# Fitting an antibody to a DUF1918 protein

The surface our antibody covers is a set of beta strands and their adjoining loops, offering backbone for hydrogen bonds, hydrophobic side chains and several charges. It belongs to a DUF1918 domain-containing protein from an unclassified Amycolatopsis.

Here is the target: MHAQPGDWLVVKGVRLDLPEQRGRIVATGKPDGSPPFTVRWLADDRVTTVFPGSDAVVLTETEIAEQDRKERSRFERLRALRRAKRGAHDART

And here is our starting antibody Fv: VH: QVQLVQSGAEVKKPGSSVKVSCKASGGSFRRSYIGWVRQAPGQGLEWVGSVIPLFDIINYARKFQGRVTITADKSSNIAYMELTSLRFEDTAVYYCARAALNPIRGSSGYYLDQRYVWGQGTTVTVSS VL: QSALTQPPSASGSPGQSVTISCTGTYNDVVNMDLISWYQQHAGKVPKLMIFEVSKRPSGVPDRFSGSKSGNTASLTVSGLQAEDEADYYCSSFDFSELRLVFGGGTKLTVL

Predicted structure:
């Protein structure tokens, strides 16, 4: 696992009912970008030194933006499908 | 409630060695950062080295490299710092200080909680 | 250099406020968001007064407060009392060496 300052640490977690946790990687412990990381957590703005587990991944700013874009597109598609099903019901004669 | 109890004061001759112990209770010894910090008379606080027993990670200040050995006995919850080839300037109070490695909620990773608990200190006097 | 720089001394009269600074270099591996402050009376173990810049452990009076601006952290002692006369150290963590870093200390005198 390797990172650069400005990347995101995304903790997926071992439980499906817990939301993922995101933190900005402020610094890396080694020049090659390996852990531990200094992380500023999105949820509470706390800064901690983190030894990440196997359930965490490093994403770039671009990768985070793409992930968020995909989630917005999925939501919009599901909303459109719900309106199409409603329209078909109303047009039935 | 973590508590750190250190071994008693020592008077040593130049060229000899000292081994200071730090026994931890009231917490997870394995999930700890244990730092060794010394303070010479009238001087400030100086980091000597550290151990993280969970990961078997040991680091030494460059000033002490080659003269210091830090170990952790996980079965007894005791950390040790041994300093060899003692000099008069090694006269100091030697402290151990512990911070918790707390699990990240719902994760296999850990973060370091920088609220250090300090041992009472061990006075080492180097005199001829 | 990963040093934290403090003034060697500070003073104030009872009831006044005194601010002690702690400056790190921008290129240090220490993170100024991890600054702690310790109070040490002569012959005693350092006592944690502030952690993570501005947080107080249980039992520390609220007249002790911490802040930072840029690369300088500050400890403010308001309502100065005689018992506040002590040495004060800022501290942070060098995560690349897993090393505790201390400032040189500030001797606070209550006049």
């Amino acid at each position: 696992m390797h990172a650069q300052p400005g990347d995101w640490l995304v903790v997926k977690g071992v439980r499906l009912d817990l939301p993922e946790q995101r933190g900005r990687i402020v610094a890396t412990g080694k020049p090659d970008g390996s852990p531990p990381f200094t992380v500023r957590w999105l949820a509470d703005d706390r800064v901690t030194t983190v030894f990440p587990g196997s359930d965490a991944v490093v994403l770039t700013e671009t990768e985070i933006a793409e992930q968020d874009r995909k989630e917005r597109s999925r939501f919009e598609r599901l909303r459109a499908l719900r309106r199409a099903k409603r329209g078909a019901h109303d047009a039935r004669t | 409630q973590v508590q750190l109890v250190q071994s008693g004061a020592e008077v040593k001759k130049p060229g000899s060695s000292v081994k200071v112990s730090c026994k931890a209770s009231g917490g997870s010894f394995r999930r700890s950062y244990i730092g060794w910090v010394r303070q010479a008379p009238g001087q400030g606080l100086e980091w000597v080295g550290s151990v993280i027993p969970l990961f078997d990670i040991i680091n030494y200040a460059r000033k002490f490299q080659g003269r210091v050995t830090i170990t952790a006995d996980k079965s007894s919850n005791i950390a040790y710092m041994e300093l060899t080839s003692l000099r008069f300037e090694d006269t100091a109070v030697y402290y151990c200080a512990r911070a918790a490695l707390n699990p990240i909620r719902g994760s296999s990773g850990y973060y370091l909680d920088q609220r250090y608990v300090w041992g009472q200190g061990t006075t080492v006097t180097v005199s001829s | 250099q990963s040093a934290l720089t403090q003034p060697p001394s500070a003073s104030g009269s009872p009831g006044q406020s005194v601010t002690i600074s702690c400056t790190g270099t921008y290129n240090d591996v220490v993170n100024m968001d991890l600054i702690s402050w310790y109070q040490q009376h002569a012959g005693k173990v350092p006592k944690l007064m502030i952690f993570e810049v501005s947080k107080r452990p249980s039992g520390v009076p609220d007249r002790f407060s911490g802040s930072k601006s840029g690369n300088t952290a500050s400890l403010t002692v308001s309502g100065l009392q005689a018992e506040d006369e002590a040495d004060y150290y800022c501290s942070s963590f060098d995560f690349s060496e897993l090393r505790l870093v201390f400032g040189g200390g500030t001797k606070l005198t209550v006049l």

Every structure and outcome here is a computer prediction, with nothing measured in a lab. HC and LC mark the antibody's heavy and light chains, each numbered sequentially, and residues without either label belong to the target.

At the start, the long CDR-H3 loop pairs its backbone with target V14, T49 and F51. Hydrophobic residues from both chains gather around F51, while light-chain acids meet R40 and R46. Each step modifies the best design so far, which we call the current lead.

## HC L101Y and LC L34Y

We begin with HC L101Y and LC L34Y, and computed binding goes down sharply. The HC leucine rests against target F51 and the LC leucine against V47. Tyrosines may be too bulky there, but the variant cannot be placed reliably, so we cannot see which causes trouble. We keep the starting design.

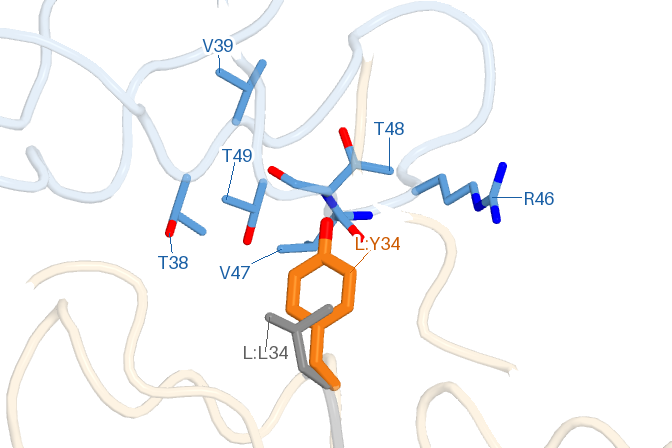
LC L34Y is laid onto the earlier pose, with the old side chain gray, the new one orange, and target residues including T38, V47 and T49 blue. The close-ups each come from a single predicted structure, whose polar contacts are dashed; a bond that most other predictions lack is treated as absent in the text.

## HC G106V and HC L112F

With HC G106V and HC L112F, the antibody is predicted to bind more weakly. The original residues pair backbone to backbone with target V14 and T49, respectively. Valine restricts the backbone and phenylalanine adds bulk, so either might disturb that pairing, though the variant's pose is uncertain. Neither change stays.

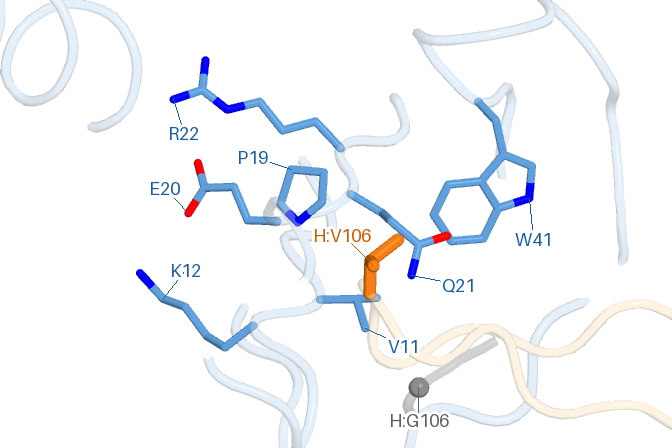
HC G106V is overlaid on the earlier pose near target V11, K12 and Q21.

## HC I52V, HC Y110W and LC L98F

Combining HC I52V, HC Y110W and LC L98F gives a large predicted loss, so the current lead stands. All three original residues meet target F51, HC Y110 through its backbone and the others by packing. The bigger rings might crowd this area, but without a dependable pose we can blame no single change.

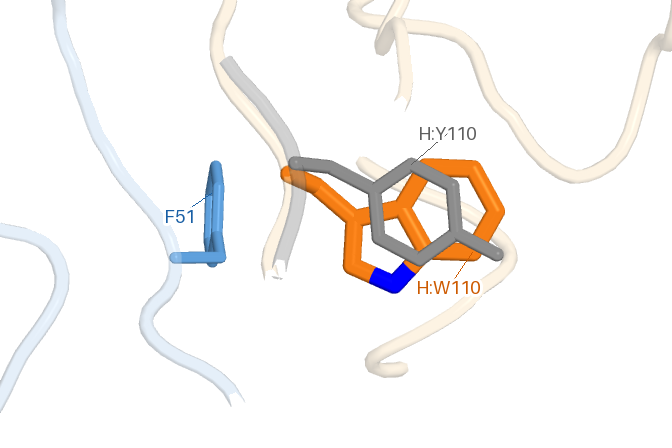
HC Y110W appears beside target F51.

## HC L112F and LC L98I

Next come HC L112F and LC L98I, and the design is predicted to bind far worse. HC L112 normally bonds to the backbone of target T49, and LC L98 touches F51. Both replacements remain hydrophobic, which hints that shape matters, although no reliable pose confirms it. We discard the pair.

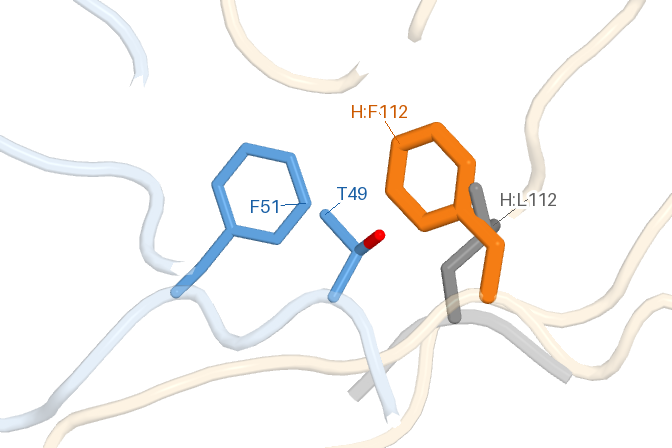
HC L112F is superimposed on the earlier pose beside target T49 and F51.

## HC G106P, HC L112E and LC S96R

This step makes HC G106P, HC L112E and LC S96R, and computed binding falls steeply. The HC positions pair with the backbone at target V14 and T49, while LC S96 lies against G29. Proline lacks an amide hydrogen to donate, and the other changes introduce charges. The new pose is too uncertain to separate these possibilities, and none is kept.

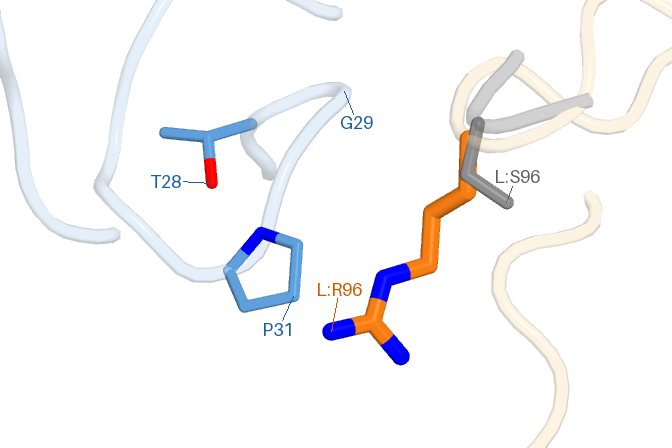
LC S96R is laid onto the earlier pose near target T28, G29 and P31.

## HC S107Y and LC D33N

HC S107Y with LC D33N produces a large predicted loss and is set aside. In the current lead, the serine hydrogen-bonds to target D55 and the aspartate forms a salt bridge with R40. Tyrosine moves the hydroxyl much farther out, and asparagine removes the charge. Both interactions could suffer, but we have no trustworthy pose to check.

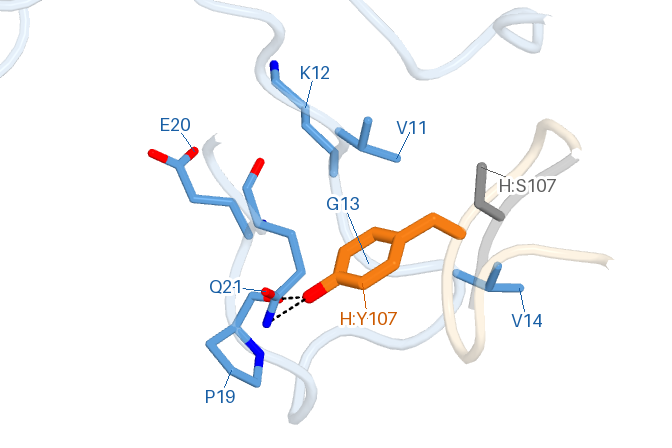
HC S107Y is shown with target V11, V14 and Q21.

## HC G109N

On its own, HC G109N sends computed binding far down. The glycine only grazes target F51, P52, G53 and D55. The variant has no clear placement, but we can infer that this spot needs glycine's small size or backbone freedom. A residue can matter while making little contact, and this one stays glycine.

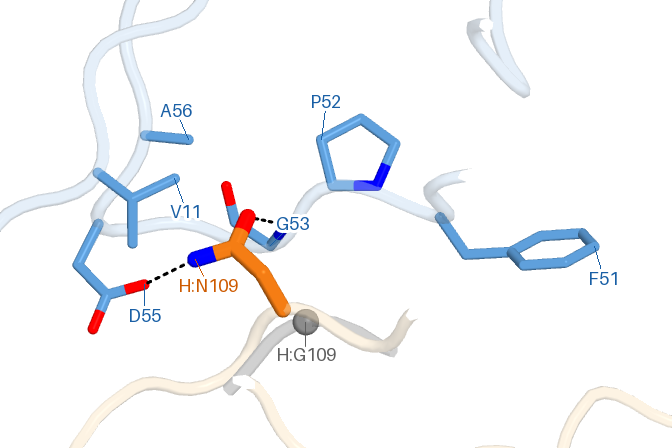
HC G109N sits among target F51, P52, G53 and D55.

## HC S108N and LC E97Q

With HC S108N and LC E97Q, the antibody is predicted to bind better. The serine hydrogen-bonds to target D55 and the backbone of S54. Asparagine gives up D55, keeps the S54 backbone bond, reaches the S54 side chain and nestles against V14 and G53.

LC position 97 has no lasting target contact before or after, though removing its charge could matter indirectly. We cannot divide the credit, and both changes enter the current lead.

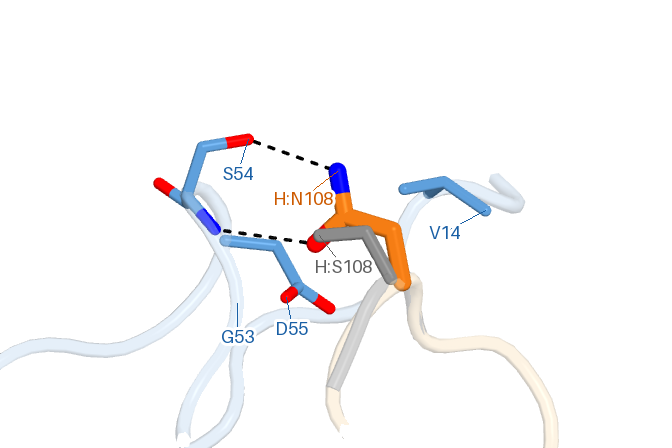
HC S108N is shown with target V14, G53, S54 and D55.

## HC I104F and HC G109S

Now we try HC I104F and HC G109S, and computed binding goes down. Phenylalanine extends the isoleucine's contact with target W41 to V11 and V50. Serine, replacing the lightly touching glycine, meets V11 and P52 and hydrogen-bonds to G53 and D55.

Elsewhere, however, HC R105 loses its backbone bond to Q21, and HC D113 loses a salt bridge with R46. The added contacts may come at the expense of the loop's overall fit. We keep neither change.

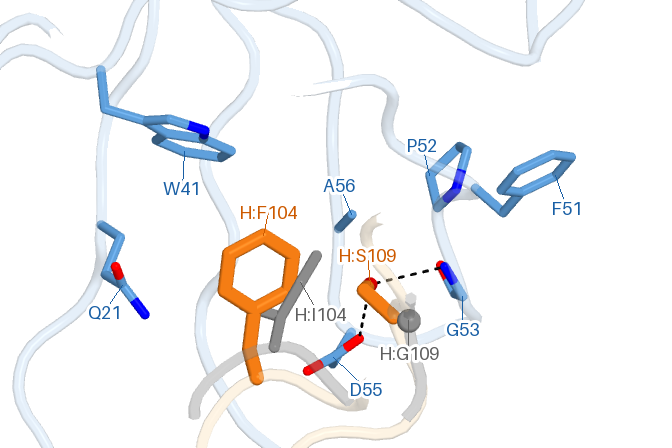
HC G109S and HC I104F appear with target Q21, W41, P52 and D55.

## HC F55V and LC D33E

Together, HC F55V and LC D33E bring a predicted gain, and both carry forward. The smaller valine still touches target F51, and the longer glutamate preserves the salt bridge to R40 and the contact with V47. LC L98 picks up P36, while some contacts with R46 and T28 disappear. These shifts do not clearly explain the improvement.

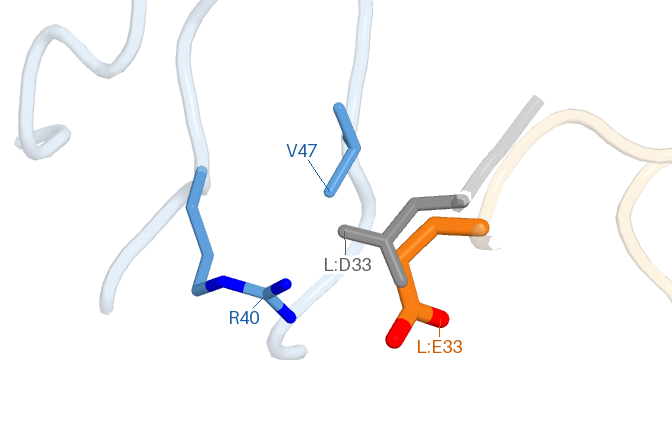
LC D33E is drawn beside target R40 and V47.

## HC I52V

Given HC I52V alone, the design is predicted to bind more tightly and becomes the current lead. Valine is one carbon smaller and still lies against target F51, perhaps fitting more comfortably. We saw this change in a losing trio earlier, so its companions probably caused that loss, although the surrounding sequence has also changed since.

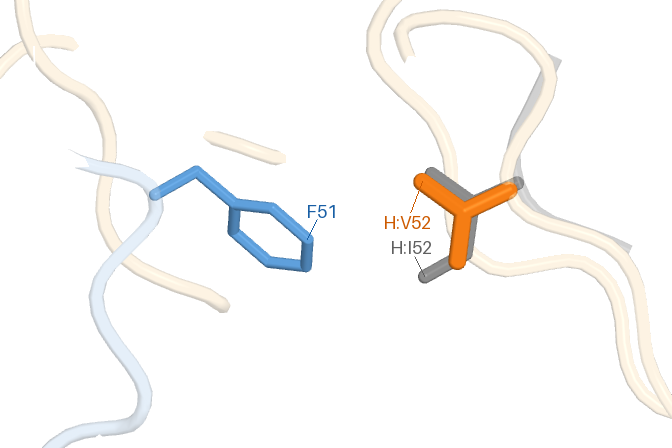
HC I52V is shown next to target F51.

## HC Y110E and HC L112V

Pairing HC Y110E with HC L112V causes a steep predicted loss, and we drop both. These positions bond to the backbone of target F51 and T49. Side chains help hold a backbone in place, so a new charge or altered branching might unsettle this stretch. The variant's own contacts cannot be read reliably.

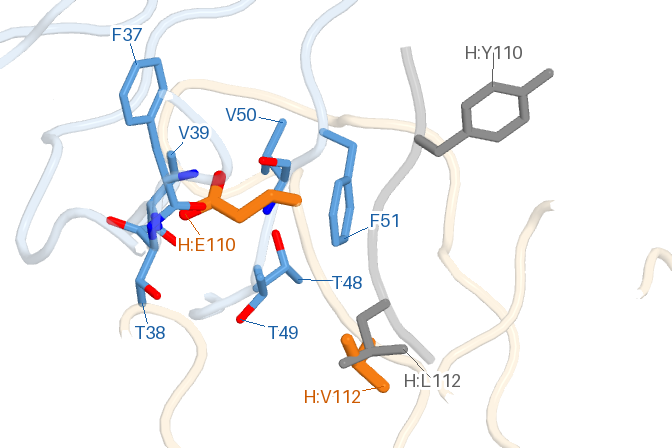
HC Y110E and HC L112V are overlaid on the earlier pose near target T38, T49 and F51.

## HC N108S, HC Q114L and LC F95I

We make HC N108S, HC Q114L and LC F95I, and computed binding goes up. Going into this step, LC F95 rests on target T38. Isoleucine spreads across T28, G29, P36, F37, T38 and T49, suggesting that a branched chain suits this patch better than a flat ring.

HC position 108 returns to serine and regains its bonds to D55, while HC position 114 has no steady contact either way. HC L112 also gains packing against T49. All three changes join the current lead, with their separate contributions unresolved.

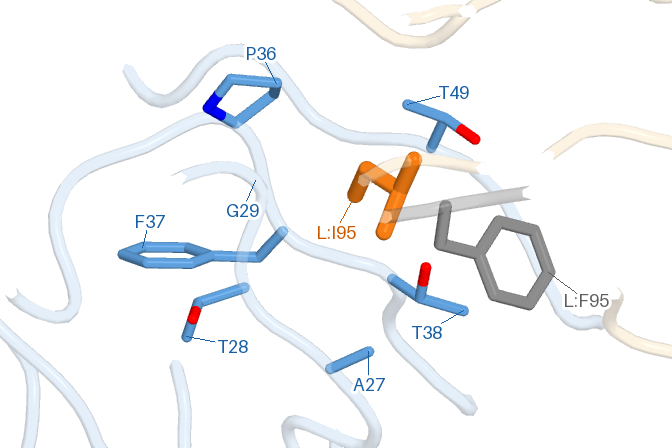
LC F95I appears among target T28, G29, P36, F37, T38 and T49.

## HC Y111E

The single change HC Y111E is predicted to bind worse. Tyrosine leans on target T48. Glutamate keeps that contact and adds a hydrogen bond to T48 and a salt bridge to R46. But LC E52 loses its own bridge to R46, even as LC K55 ceases to sit near that like charge. We may simply be swapping the arginine's partner while sacrificing a useful ring, and the tyrosine stays.

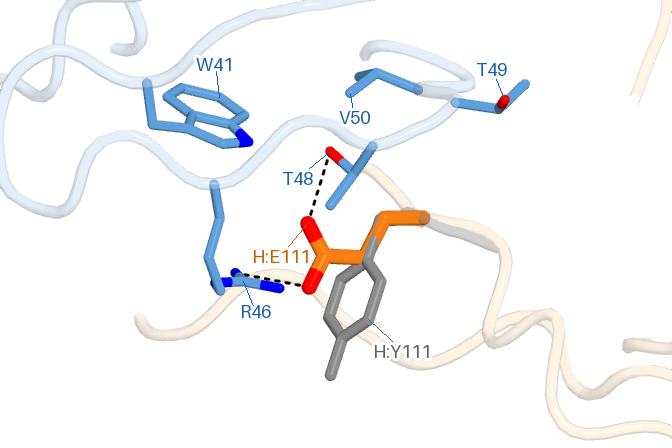
HC Y111E is shown with target R46 and T48.

## HC Y110I and LC L34W

After HC Y110I and LC L34W, computed binding drops sharply. Isoleucine retains the backbone bond to target F51 and adds packing there. Tryptophan expands the leucine's contact with V47 to T38, T48 and T49, and bonds to the V47 backbone. These richer contacts do not explain the loss, though strain is possible. The current lead is unchanged.

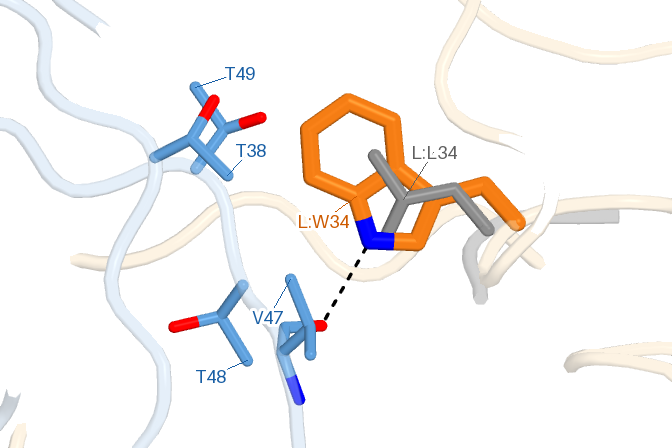
LC L34W lies beside target T38, V47, T48 and T49.

## HC L101K, HC S108H and LC L98E

With HC L101K, HC S108H and LC L98E, the antibody is predicted to bind much more weakly. Lysine abandons the leucine's contact with target F51. Histidine loses the serine's side-chain bonds to S54 and D55, keeping only its backbone bond to D55. LC position 98, previously just brushing P36, now puts glutamate against F51. Charge probably suits that aromatic patch poorly, and we take none of these forward.

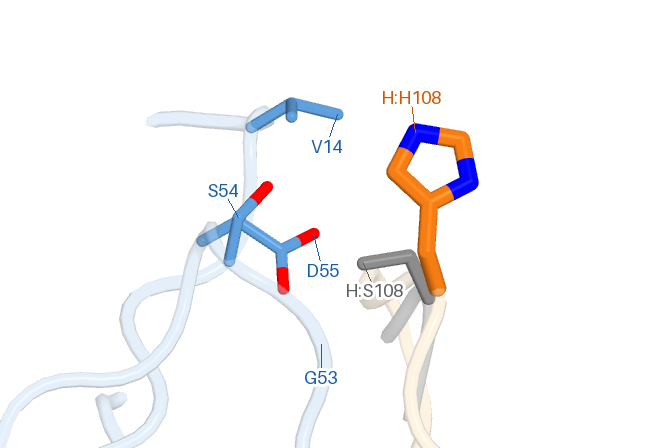
HC S108H is drawn with target V14, G53, S54 and D55.

## HC S107M and HC Y111W

HC S107M plus HC Y111W yields a large predicted loss, so neither stays. Methionine trades the serine's hydrogen bond to target D55 for packing on a patch including V11, Q21 and W41. Tryptophan keeps T48 and adds R46. Meanwhile, HC G106 loses its backbone pairing with V14, suggesting that extra bulk pulls the loop from its polar anchors.

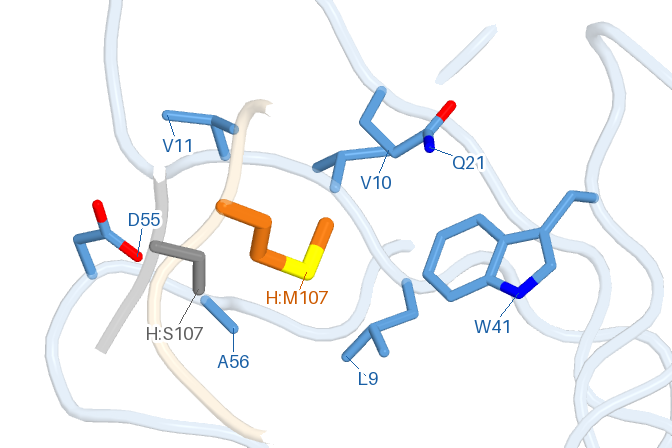
HC S107M appears with target V11, Q21, W41 and D55.

## HC I104P and HC S108R

For HC I104P and HC S108R, computed binding is far lower, and the current lead holds. The isoleucine contacts target W41, and the serine bonds to S54 and D55. Proline could distort the loop, and arginine may be too long despite the nearby acid. With no reliable pose, both ideas remain guesses.

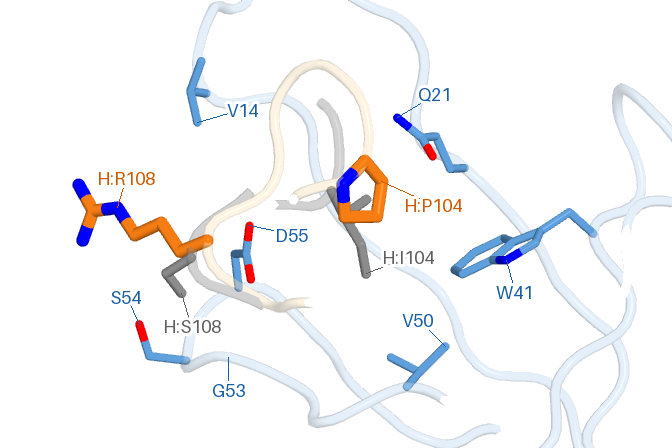
HC S108R and HC I104P are shown near target W41, S54 and D55.

## What this target wants

The overall best design carries HC I52V, HC F55V, HC Q114L, LC D33E, LC F95I and LC E97Q. It is predicted to bind far better than the start, with a confidently modelled interface.

Here is its sequence: VH: QVQLVQSGAEVKKPGSSVKVSCKASGGSFRRSYIGWVRQAPGQGLEWVGSVVPLVDIINYARKFQGRVTITADKSSNIAYMELTSLRFEDTAVYYCARAALNPIRGSSGYYLDLRYVWGQGTTVTVSS VL: QSALTQPPSASGSPGQSVTISCTGTYNDVVNMELISWYQQHAGKVPKLMIFEVSKRPSGVPDRFSGSKSGNTASLTVSGLQAEDEADYYCSSFDISQLRLVFGGGTKLTVL

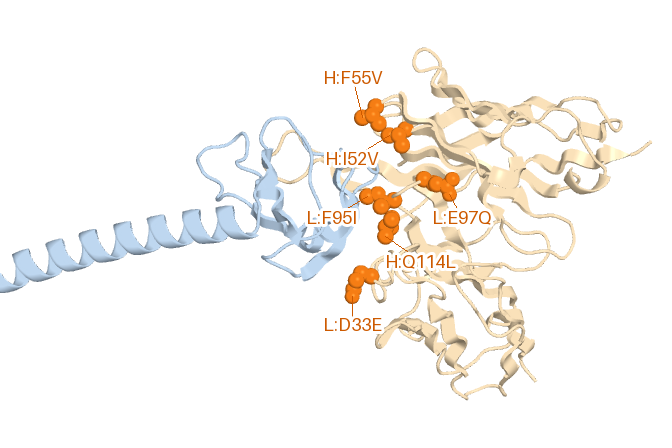
The whole final complex shows the target in pale blue, the antibody in pale orange, and side chains that differ from the start as orange spheres.

The predictions favor a CDR-H3 that keeps its backbone bonds, from HC R105, HC G106, HC Y110 and HC L112 to target Q21, V14, F51 and T49. They favor small residues within that loop: glycine at HC 106 and especially HC 109, and serines at HC 107 and HC 108 facing D55, although asparagine also appears workable at HC 108.

Around target F51, they favor modest aliphatic side chains, namely HC V52, HC V55 and HC L101. Similar chemistry serves at HC I104 against W41, LC L34 against V47, and LC I95 around T38. HC Y111 keeps a ring against T48, while the acids LC E33 and LC E52 answer R40 and R46.

The predictions argue against enlarging the loop's glycines, introducing prolines there, placing charges by F51 or swapping in bigger aromatic rings, though much of that evidence comes from combined changes. On this surface, added contacts often accompany a predicted loss, so check first that a change preserves the backbone pairing and polar anchors already in place.